The target is arsenate reductase from Bacteroidota.

Target sequence: MLTIYGIKNCDTMKKAFQWLEAKKIPYSFHNYKEAGIDKKTLDLWLKHFPTDKLINTKGTTYRALPDADKATIGNKAKAIQLMMARPSLIKRPVWDFGNGTFYLGWNQEELEGMI

Starting nanobody, numbered sequentially along the chain: QVQLVESGGGLVQPGGSLRLSCAASGSISSDYNNGWYRQAPGKQRELVAHITFFDITKYADSVKGRFTISRDNAKNTVYLQMNSLKPEDTAVYYCNEGDKGIYRPFSGGGSPDDSWGQGTQVTVSS

Co-folded model of the target and the binder:
């Protein structure tokens, strides 16, 4: 089953869900703000995406980080701890297709080839 | 399973309005999909309105522009505002709720795996 990770109140998330529902594709939604995110999941994602792709460095959560924390984002273990503490740092959506394939973000043409 | 209780049905004249409520027990999250369905005598149950946990709404063509589905997460309640009612809107109205965070495509009458209320009668007659 397809799992979509992210947050509510996000235009990109809404586009993704509208598109999936129009195609009648079943999915599970993992809400970062309600359920958080665990280390096992982040370890798996970091096999597919480097930390600088996975972390939203243009968002308000990142900009509010202490400079000391920003300086450690290149360290995988520290980046995992930051993302677990503040899931809003993580780019959205994260797409887990359930077969070892992942996608980050929204591009309808690319996603058409993956479903 | 969550328990769902519908209310707000009754007898109303054509052109009138009713607001149906569906109170959910034990659900405090907005990560559920909810719907209103109806069944008239001798007919199959049909979708009236659906709201996803991302607030994407869908309506049957026969009710578009007249009915509005909404949700109040603080009260664990889903509403159906029914305006400009017609005799053909006469039916038992059912609410339902899917599994947390799960979207499954449905085939017309809704999934038997969802949680369903007992129904509330709406009668539109002069």
């Amino acid at each position: 089953m397809l799992t979509i990770y992210g947050i509510k109140n996000c235009d990109t998330m809404k586009k993704a869900f509208q598109w999936l529902e129009a195609k009648k594709i079943p999915y599970s939604f993992h809400n970062y703000k309600e359920a958080g995110i665990d280390k096992k999941t982040l370890d798996l994602w970091l096999k597919h995406f480097p930390t600088d792709k996975l972390i939203n460095t243009k968002g308000t959560t990142y900009r509010a980080l202490p400079d000391a924390d920003k300086a450690t984002i290149g360290n995988k273990a520290k980046a995992i701890q930051l993302m677990m503490a503040r899931p809003s740092l993580i780019k959205r959506p994260v797409w887990d297709f359930g077969n070892g394939t992942f996608y980050l973000g929204w591009n309808q043409e690319e996603l058409e080839g993956m479903i | 399973q969550v328990q769902l209780v519908e209310s707000g049905g009754g007898l109303v004249q054509p052109g009138g309005s009713l607001r149906l409520s569906c109170a959910a027990s034990g659900s405090i999250s907005s990560d559920y999909n909810n719907g209103w369905y109806r069944q008239a005598p001798g007919k199959q149950r049909e979708l009236v309105a659906h709201i996803t946990f991302f607030d994407i709404t869908k309506y049957a063509d026969s009710v578009k522009g007249r009915f509005t589905i909404s949700r109040d997460n603080a009260k664990n309640t889903v509403y159906l505002q029914m305006n400009s009612l017609k005799p053909e809107d006469t039916a038992v109205y059912y609410c339902n709720e899917g599994d947390k965070g799960i979207y499954r495509p449905f085939s017309g009458g809704g999934s038997p795996d969802d949680s369903w209320g007992q129904g509330t009668q709406v009668t539109v007659s002069s």

All structures and binding outcomes described here were computed rather than measured.

The first trial, S29P in CDR1, was predicted to be neutral. Ser29 had only grazed the target's Glu34, and proline made no lasting contact. The neighboring Ser30 lost a hydrogen bond to target Lys8 at no evident cost. The starting nanobody remained the working design.

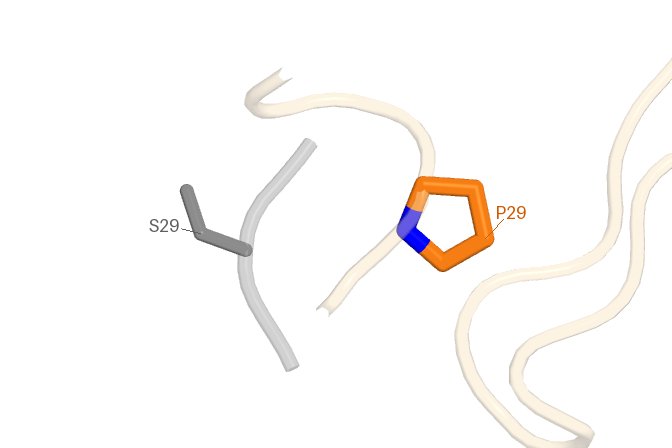
S29P, with the old binder laid onto the new pose, the old side chain gray and the new one orange; target residues, blue in these close-ups, are too distant to appear. The close-ups each come from a single predicted structure, whose polar contacts are dashed; the text follows the consensus of the predictions, so the two can differ.

The double mutation D31Q/F54S ranked better and became the working design. In CDR1, Asp31 had formed a salt bridge with target Lys8 but lay near the like-charged Glu34, to which the uncharged Gln31 now hydrogen-bonded. In CDR2, Phe54 had rested against the target's Lys8, Met13 and Phe17, whereas Ser54 touched Phe17 and hydrogen-bonded to Glu21. The binder's Thr52 also gained a hydrogen bond to Glu21, and its Asp55 paired with Lys8, although framework Arg71 came near that same positive charge. This trial alone could not apportion the credit.

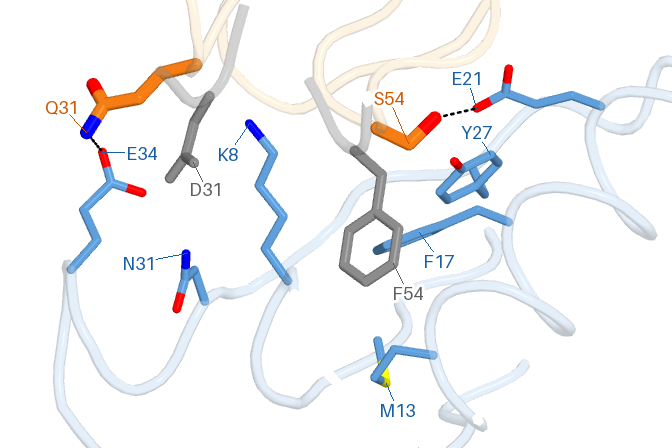
D31Q/F54S among target residues including Lys8, Phe17, Glu21 and Glu34.

With I56Q in CDR2, predicted binding was greatly reduced. Ile56 had lain against Phe17, Gln18 and Glu21 on a target helix. Glutamine kept the contact with Gln18 and hydrogen-bonded to Glu21 and the Phe17 backbone, but these bonds apparently could not replace a branched hydrophobic side chain. Isoleucine was retained.

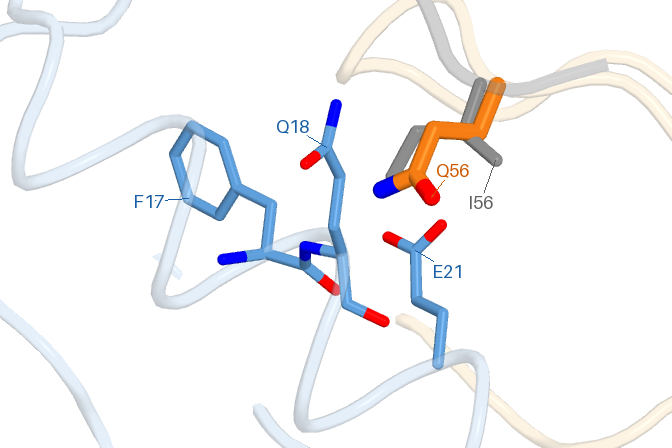
I56Q beside target Phe17, Gln18 and Glu21.

P105A in CDR3 was strongly disfavored by the calculation and was discarded. Pro105 had nestled against Lys24 and Pro26 in a target loop, and the alanine variant could not be placed reliably. The proline ring probably supplied both a contact surface and a restraint on the CDR3 backbone.

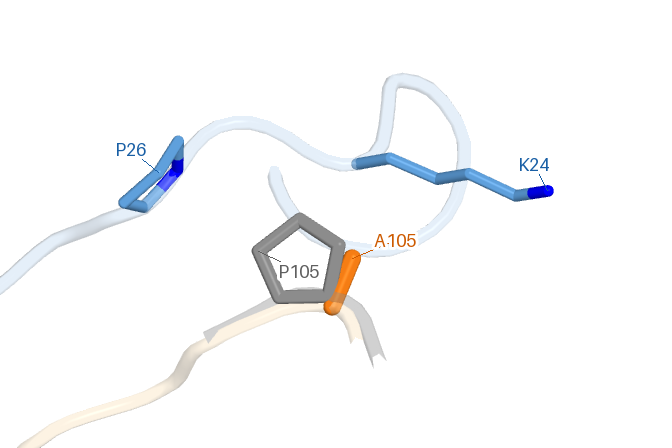
P105A with target Lys24 and Pro26.

The reversion S54F ranked far worse, so serine stayed. Ser54 had touched target Phe17 and hydrogen-bonded to Glu21, while restoring phenylalanine left no dependable model of the complex. This pointed to F54S as an important part of the earlier double mutation, perhaps because a small polar group suited the space beside Glu21.

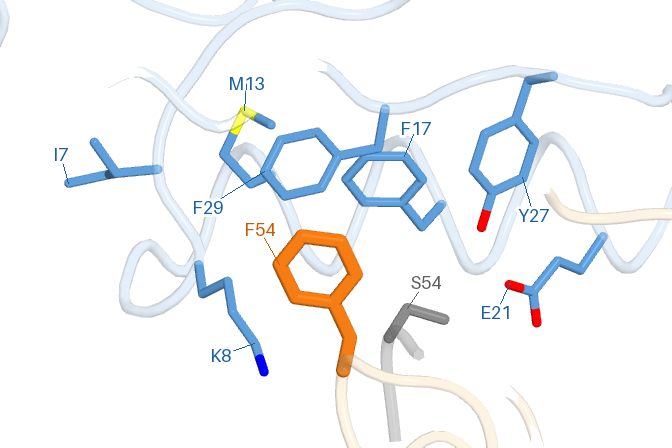
S54F amid target residues including Lys8, Met13, Phe17 and Glu21.

The CDR3 mutation I102E was predicted to be deleterious and was dropped. Both isoleucine and glutamate merely brushed the target's Tyr27 and Ser28. Although the binder's Phe53 gained contact with target Phe17, nothing in the contacts accounted for the decline.

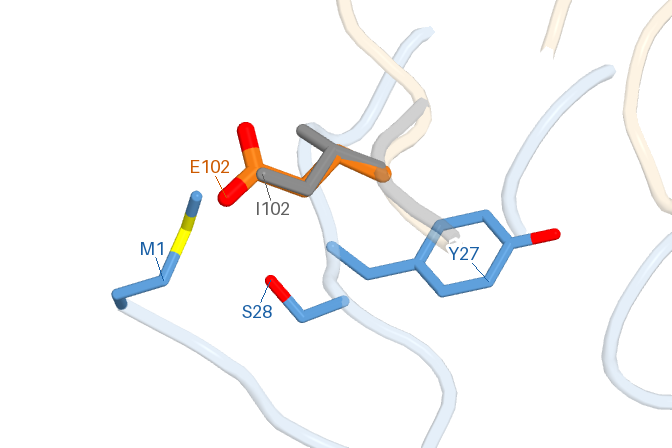
I102E near target Met1, Tyr27 and Ser28.

F106P, also in CDR3, was predicted to bind better and joined the working design. Neither residue touched the target consistently. Elsewhere, Phe53 gained contact with target Phe17, and Asp55 lost its salt bridge to target Lys8. The contacts offered no clear explanation, though a second proline next to Pro105 may have stiffened the loop in a useful shape.

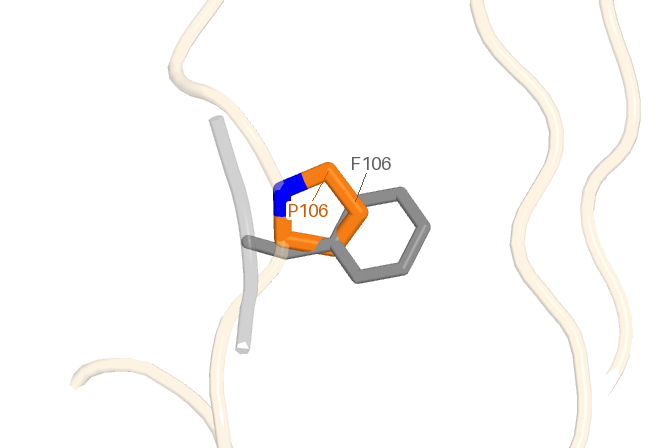
F106P, with no target residue close enough to be drawn.

S54G ranked worse and was not kept. Glycine only skimmed the target's Lys8 and Phe17, giving up the serine's firmer contact with Phe17 and its hydrogen bond to Glu21. Since both glycine and phenylalanine fell short, smallness alone seemed insufficient, and the hydroxyl probably mattered.

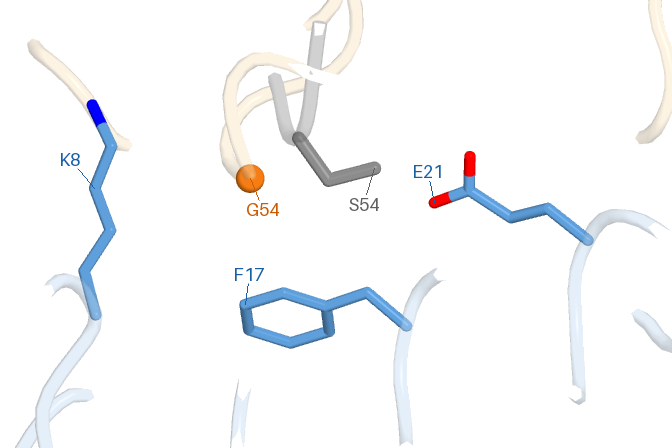
S54G with target Lys8, Phe17 and Glu21.

Y103R in CDR3 was predicted to be highly deleterious, and tyrosine was retained. Tyr103 had lain across the target's Glu21, Lys24, Ile25 and Tyr27, with a main-chain hydrogen bond to Tyr27. The arginine variant yielded no trustworthy binding mode. Although arginine could in principle pair with Glu21, this site appeared to need a broad aromatic ring more than a charge.

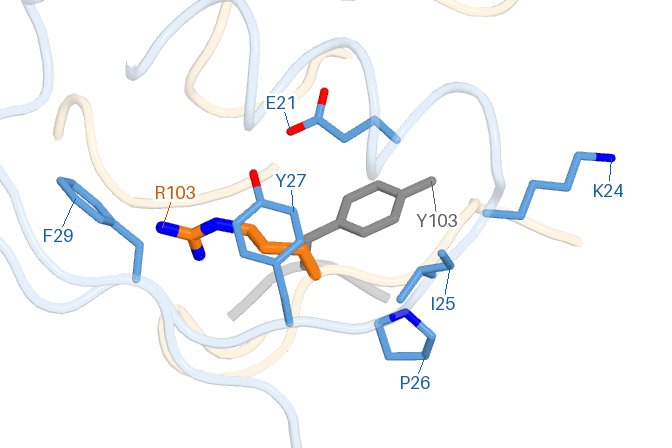
Y103R laid onto the earlier design's pose, with target residues including Glu21, Lys24, Ile25 and Tyr27.

For I102P, predicted binding fell sharply, and the mutation was rejected. Ile102 had little contact with target Tyr27 and Ser28, yet proline left the placement of the binder uncertain. The flanking Gly101 and Tyr103 both made main-chain hydrogen bonds to the target, which proline may have distorted. Given the glutamate result, isoleucine's preference for an extended backbone may have been its real contribution.

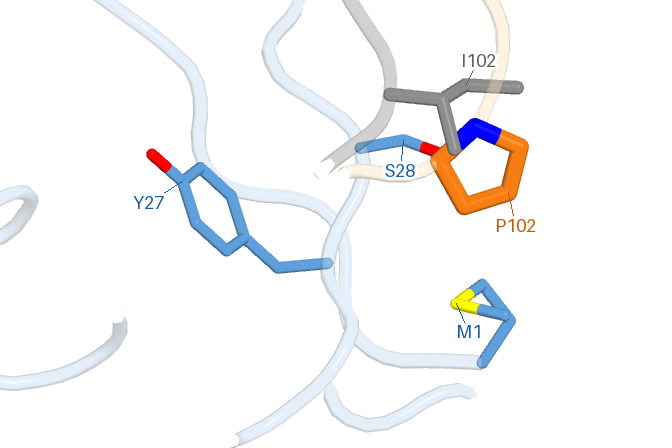
I102P near target Met1, Tyr27 and Ser28.

The calculation strongly disfavored T52D in CDR2, which was set aside. Thr52 had both touched and hydrogen-bonded to target Glu21, and no convincing complex emerged with aspartate. Exchanging a hydroxyl donor for a carboxylate would likely have turned that attraction into repulsion.

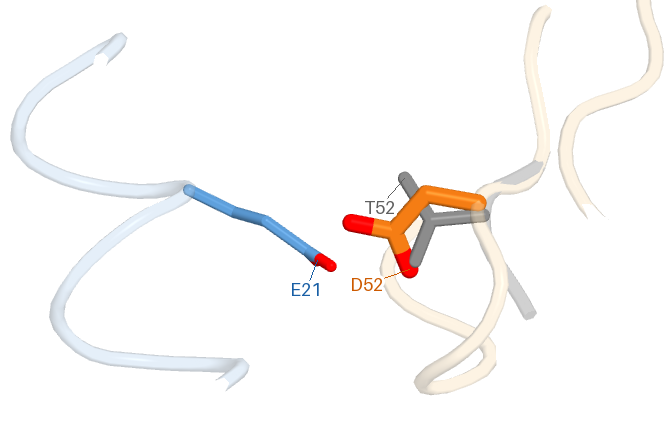
T52D laid onto the earlier design's pose, beside target Glu21.

T52S was predicted to be beneficial and was carried forward. Serine preserved the hydrogen bond to target Glu21 without threonine's additional packing. The binder's Lys58 was no longer near the like-charged target Lys24, although Gln31 lost its hydrogen bond to target Glu34 and Tyr103 its contact with target Ile25. Removing the methyl group may have let the hydroxyl approach more comfortably.

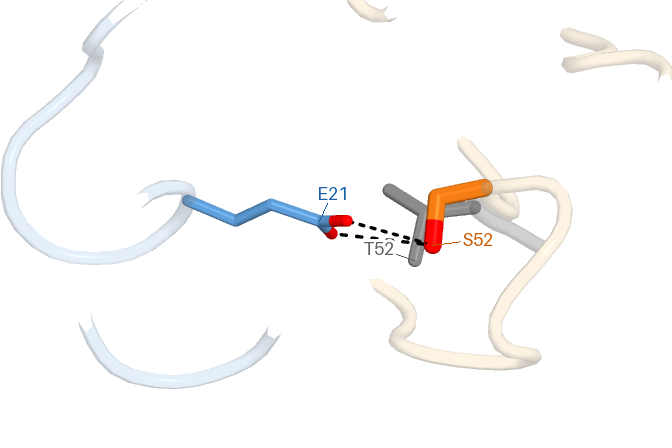
T52S beside target Glu21.

Q31F was predicted to bind worse and was abandoned. The binder's Gln31 had reached the target's Phe29, Asn31 and Glu34, whereas phenylalanine met only Glu34. A rigid nonpolar ring seemed poorly matched to this largely polar patch.

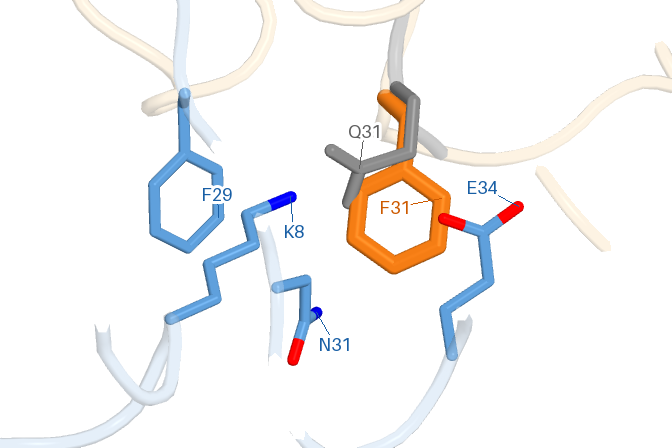
Q31F with target Lys8, Phe29, Asn31 and Glu34.

The reversion Q31D left predicted binding essentially unchanged, and glutamine stayed. Aspartate kept the contact with target Phe29, formed a salt bridge with Lys8 and hydrogen-bonded to the target's Asn31, gains perhaps offset by its proximity to Glu34. Either polar residue served here, again suggesting that F54S had driven the improvement from D31Q/F54S.

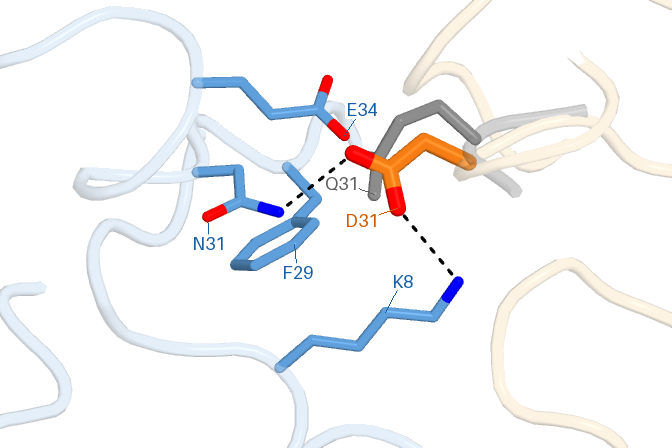
Q31D with target Lys8, Phe29, Asn31 and Glu34.

The CDR3 pair K100Y/R104V ranked far worse and was not adopted. Lys100 had formed a salt bridge with target Glu34, which tyrosine replaced with a hydrogen bond and packing. Arg104 had scarcely reached target Met1, and valine made no persistent contact. The binder's Lys58 also returned to the vicinity of target Lys24. Loss of the salt bridge was a plausible cause, but neither mutation was tested alone.

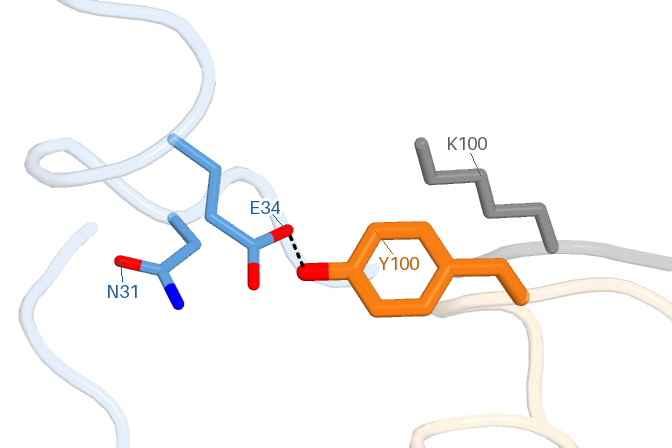
K100Y near target Asn31 and Glu34.

Predicted binding improved with G101W in CDR3, which entered the working design. Gly101 had offered only a main-chain hydrogen bond to Phe29 on a target strand. Tryptophan kept that bond, spread against the target's Lys8, Phe29, Asn31 and Glu34, and hydrogen-bonded to Glu34. The binder's Gln31 lost its packing against Phe29 and Glu34, but the indole, a large ring with its own donor, apparently covered this surface better.

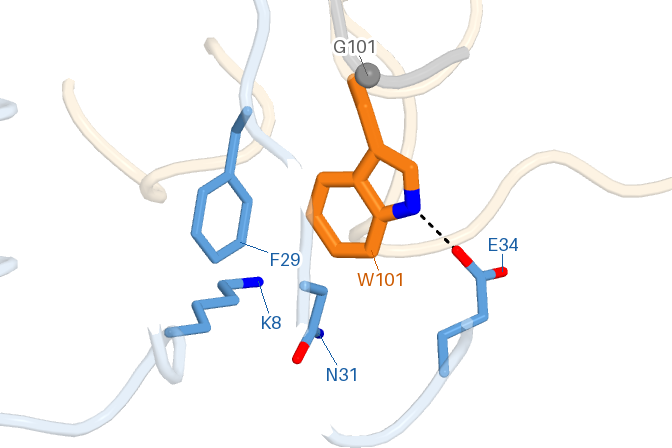
G101W against target Lys8, Phe29, Asn31 and Glu34.

S52M was predicted to bind much worse, so serine remained. Methionine touched target Glu21 but could not reproduce the serine's hydrogen bond, and the binder's Ile56 lost contact with that glutamate. Taken together, serine, threonine, aspartate and methionine suggested that position 52 needed a hydroxyl with as little bulk as possible.

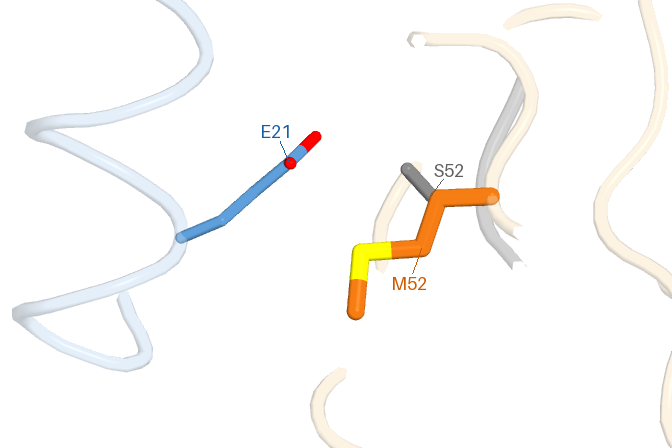
S52M beside target Glu21.

W101K was disfavored by the calculation, and tryptophan was kept. Lysine maintained the main-chain bond and packing with target Phe29 and formed a salt bridge with Glu34, but it gave up the ring's contacts with the target's Lys8 and Asn31. Meanwhile, the binder's Lys100 lost its own bridge to Glu34. The new lysine thus seemed to take over an existing charge pair while covering less surface.

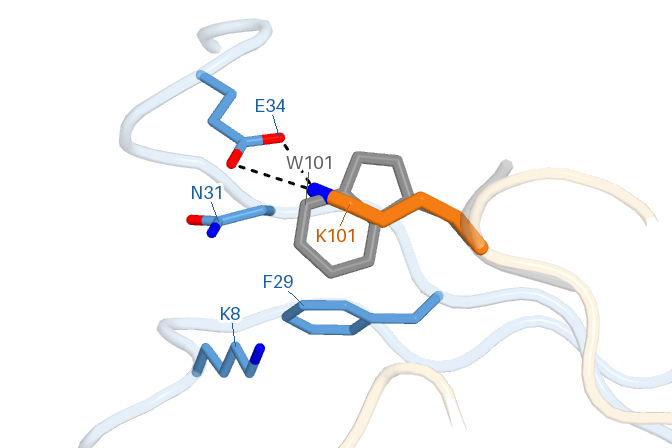
W101K with target Lys8, Phe29, Asn31 and Glu34.

The best design overall carried D31Q/T52S/F54S/G101W/F106P. It ranked far better than the starting nanobody, and its interface was predicted with confidence.

Final sequence: QVQLVESGGGLVQPGGSLRLSCAASGSISSQYNNGWYRQAPGKQRELVAHISFSDITKYADSVKGRFTISRDNAKNTVYLQMNSLKPEDTAVYYCNEGDKWIYRPPSGGGSPDDSWGQGTQVTVSS

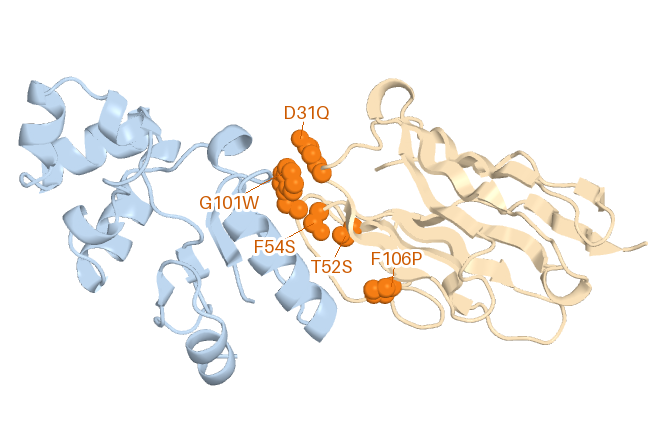
The final complex, with the target pale blue, the binder pale orange and the side chains that differ from the start shown as orange spheres.

Against this target, the predictions favored small hydroxyl side chains at binder positions 52 and 54, both hydrogen-bonded to target Glu21, with hydrophobic Ile56 beside them on the helix. The binder's Phe53, never varied, covered the target's Phe17, Tyr27 and Phe29, while Ser30 and Asp55 engaged target Lys8. In CDR3, the preferred arrangement was aromatic Trp101 and Tyr103, bonded through their main chains to target Phe29 and Tyr27, with isoleucine between them. Pro105 against target Lys24 and Pro26 and a second proline at 106 were favored as well. Near target Glu34, the calculations supported a polar residue at binder position 31 and, less certainly, lysine at 100.

The predictions argued against a carboxylate or long side chain at 52, a bulky ring or glycine at 54, a polar replacement at 56, and phenylalanine at 31. In CDR3, they disfavored exchanging either aromatic ring for a positive charge, placing glutamate or proline at 102, and removing the proline at 105.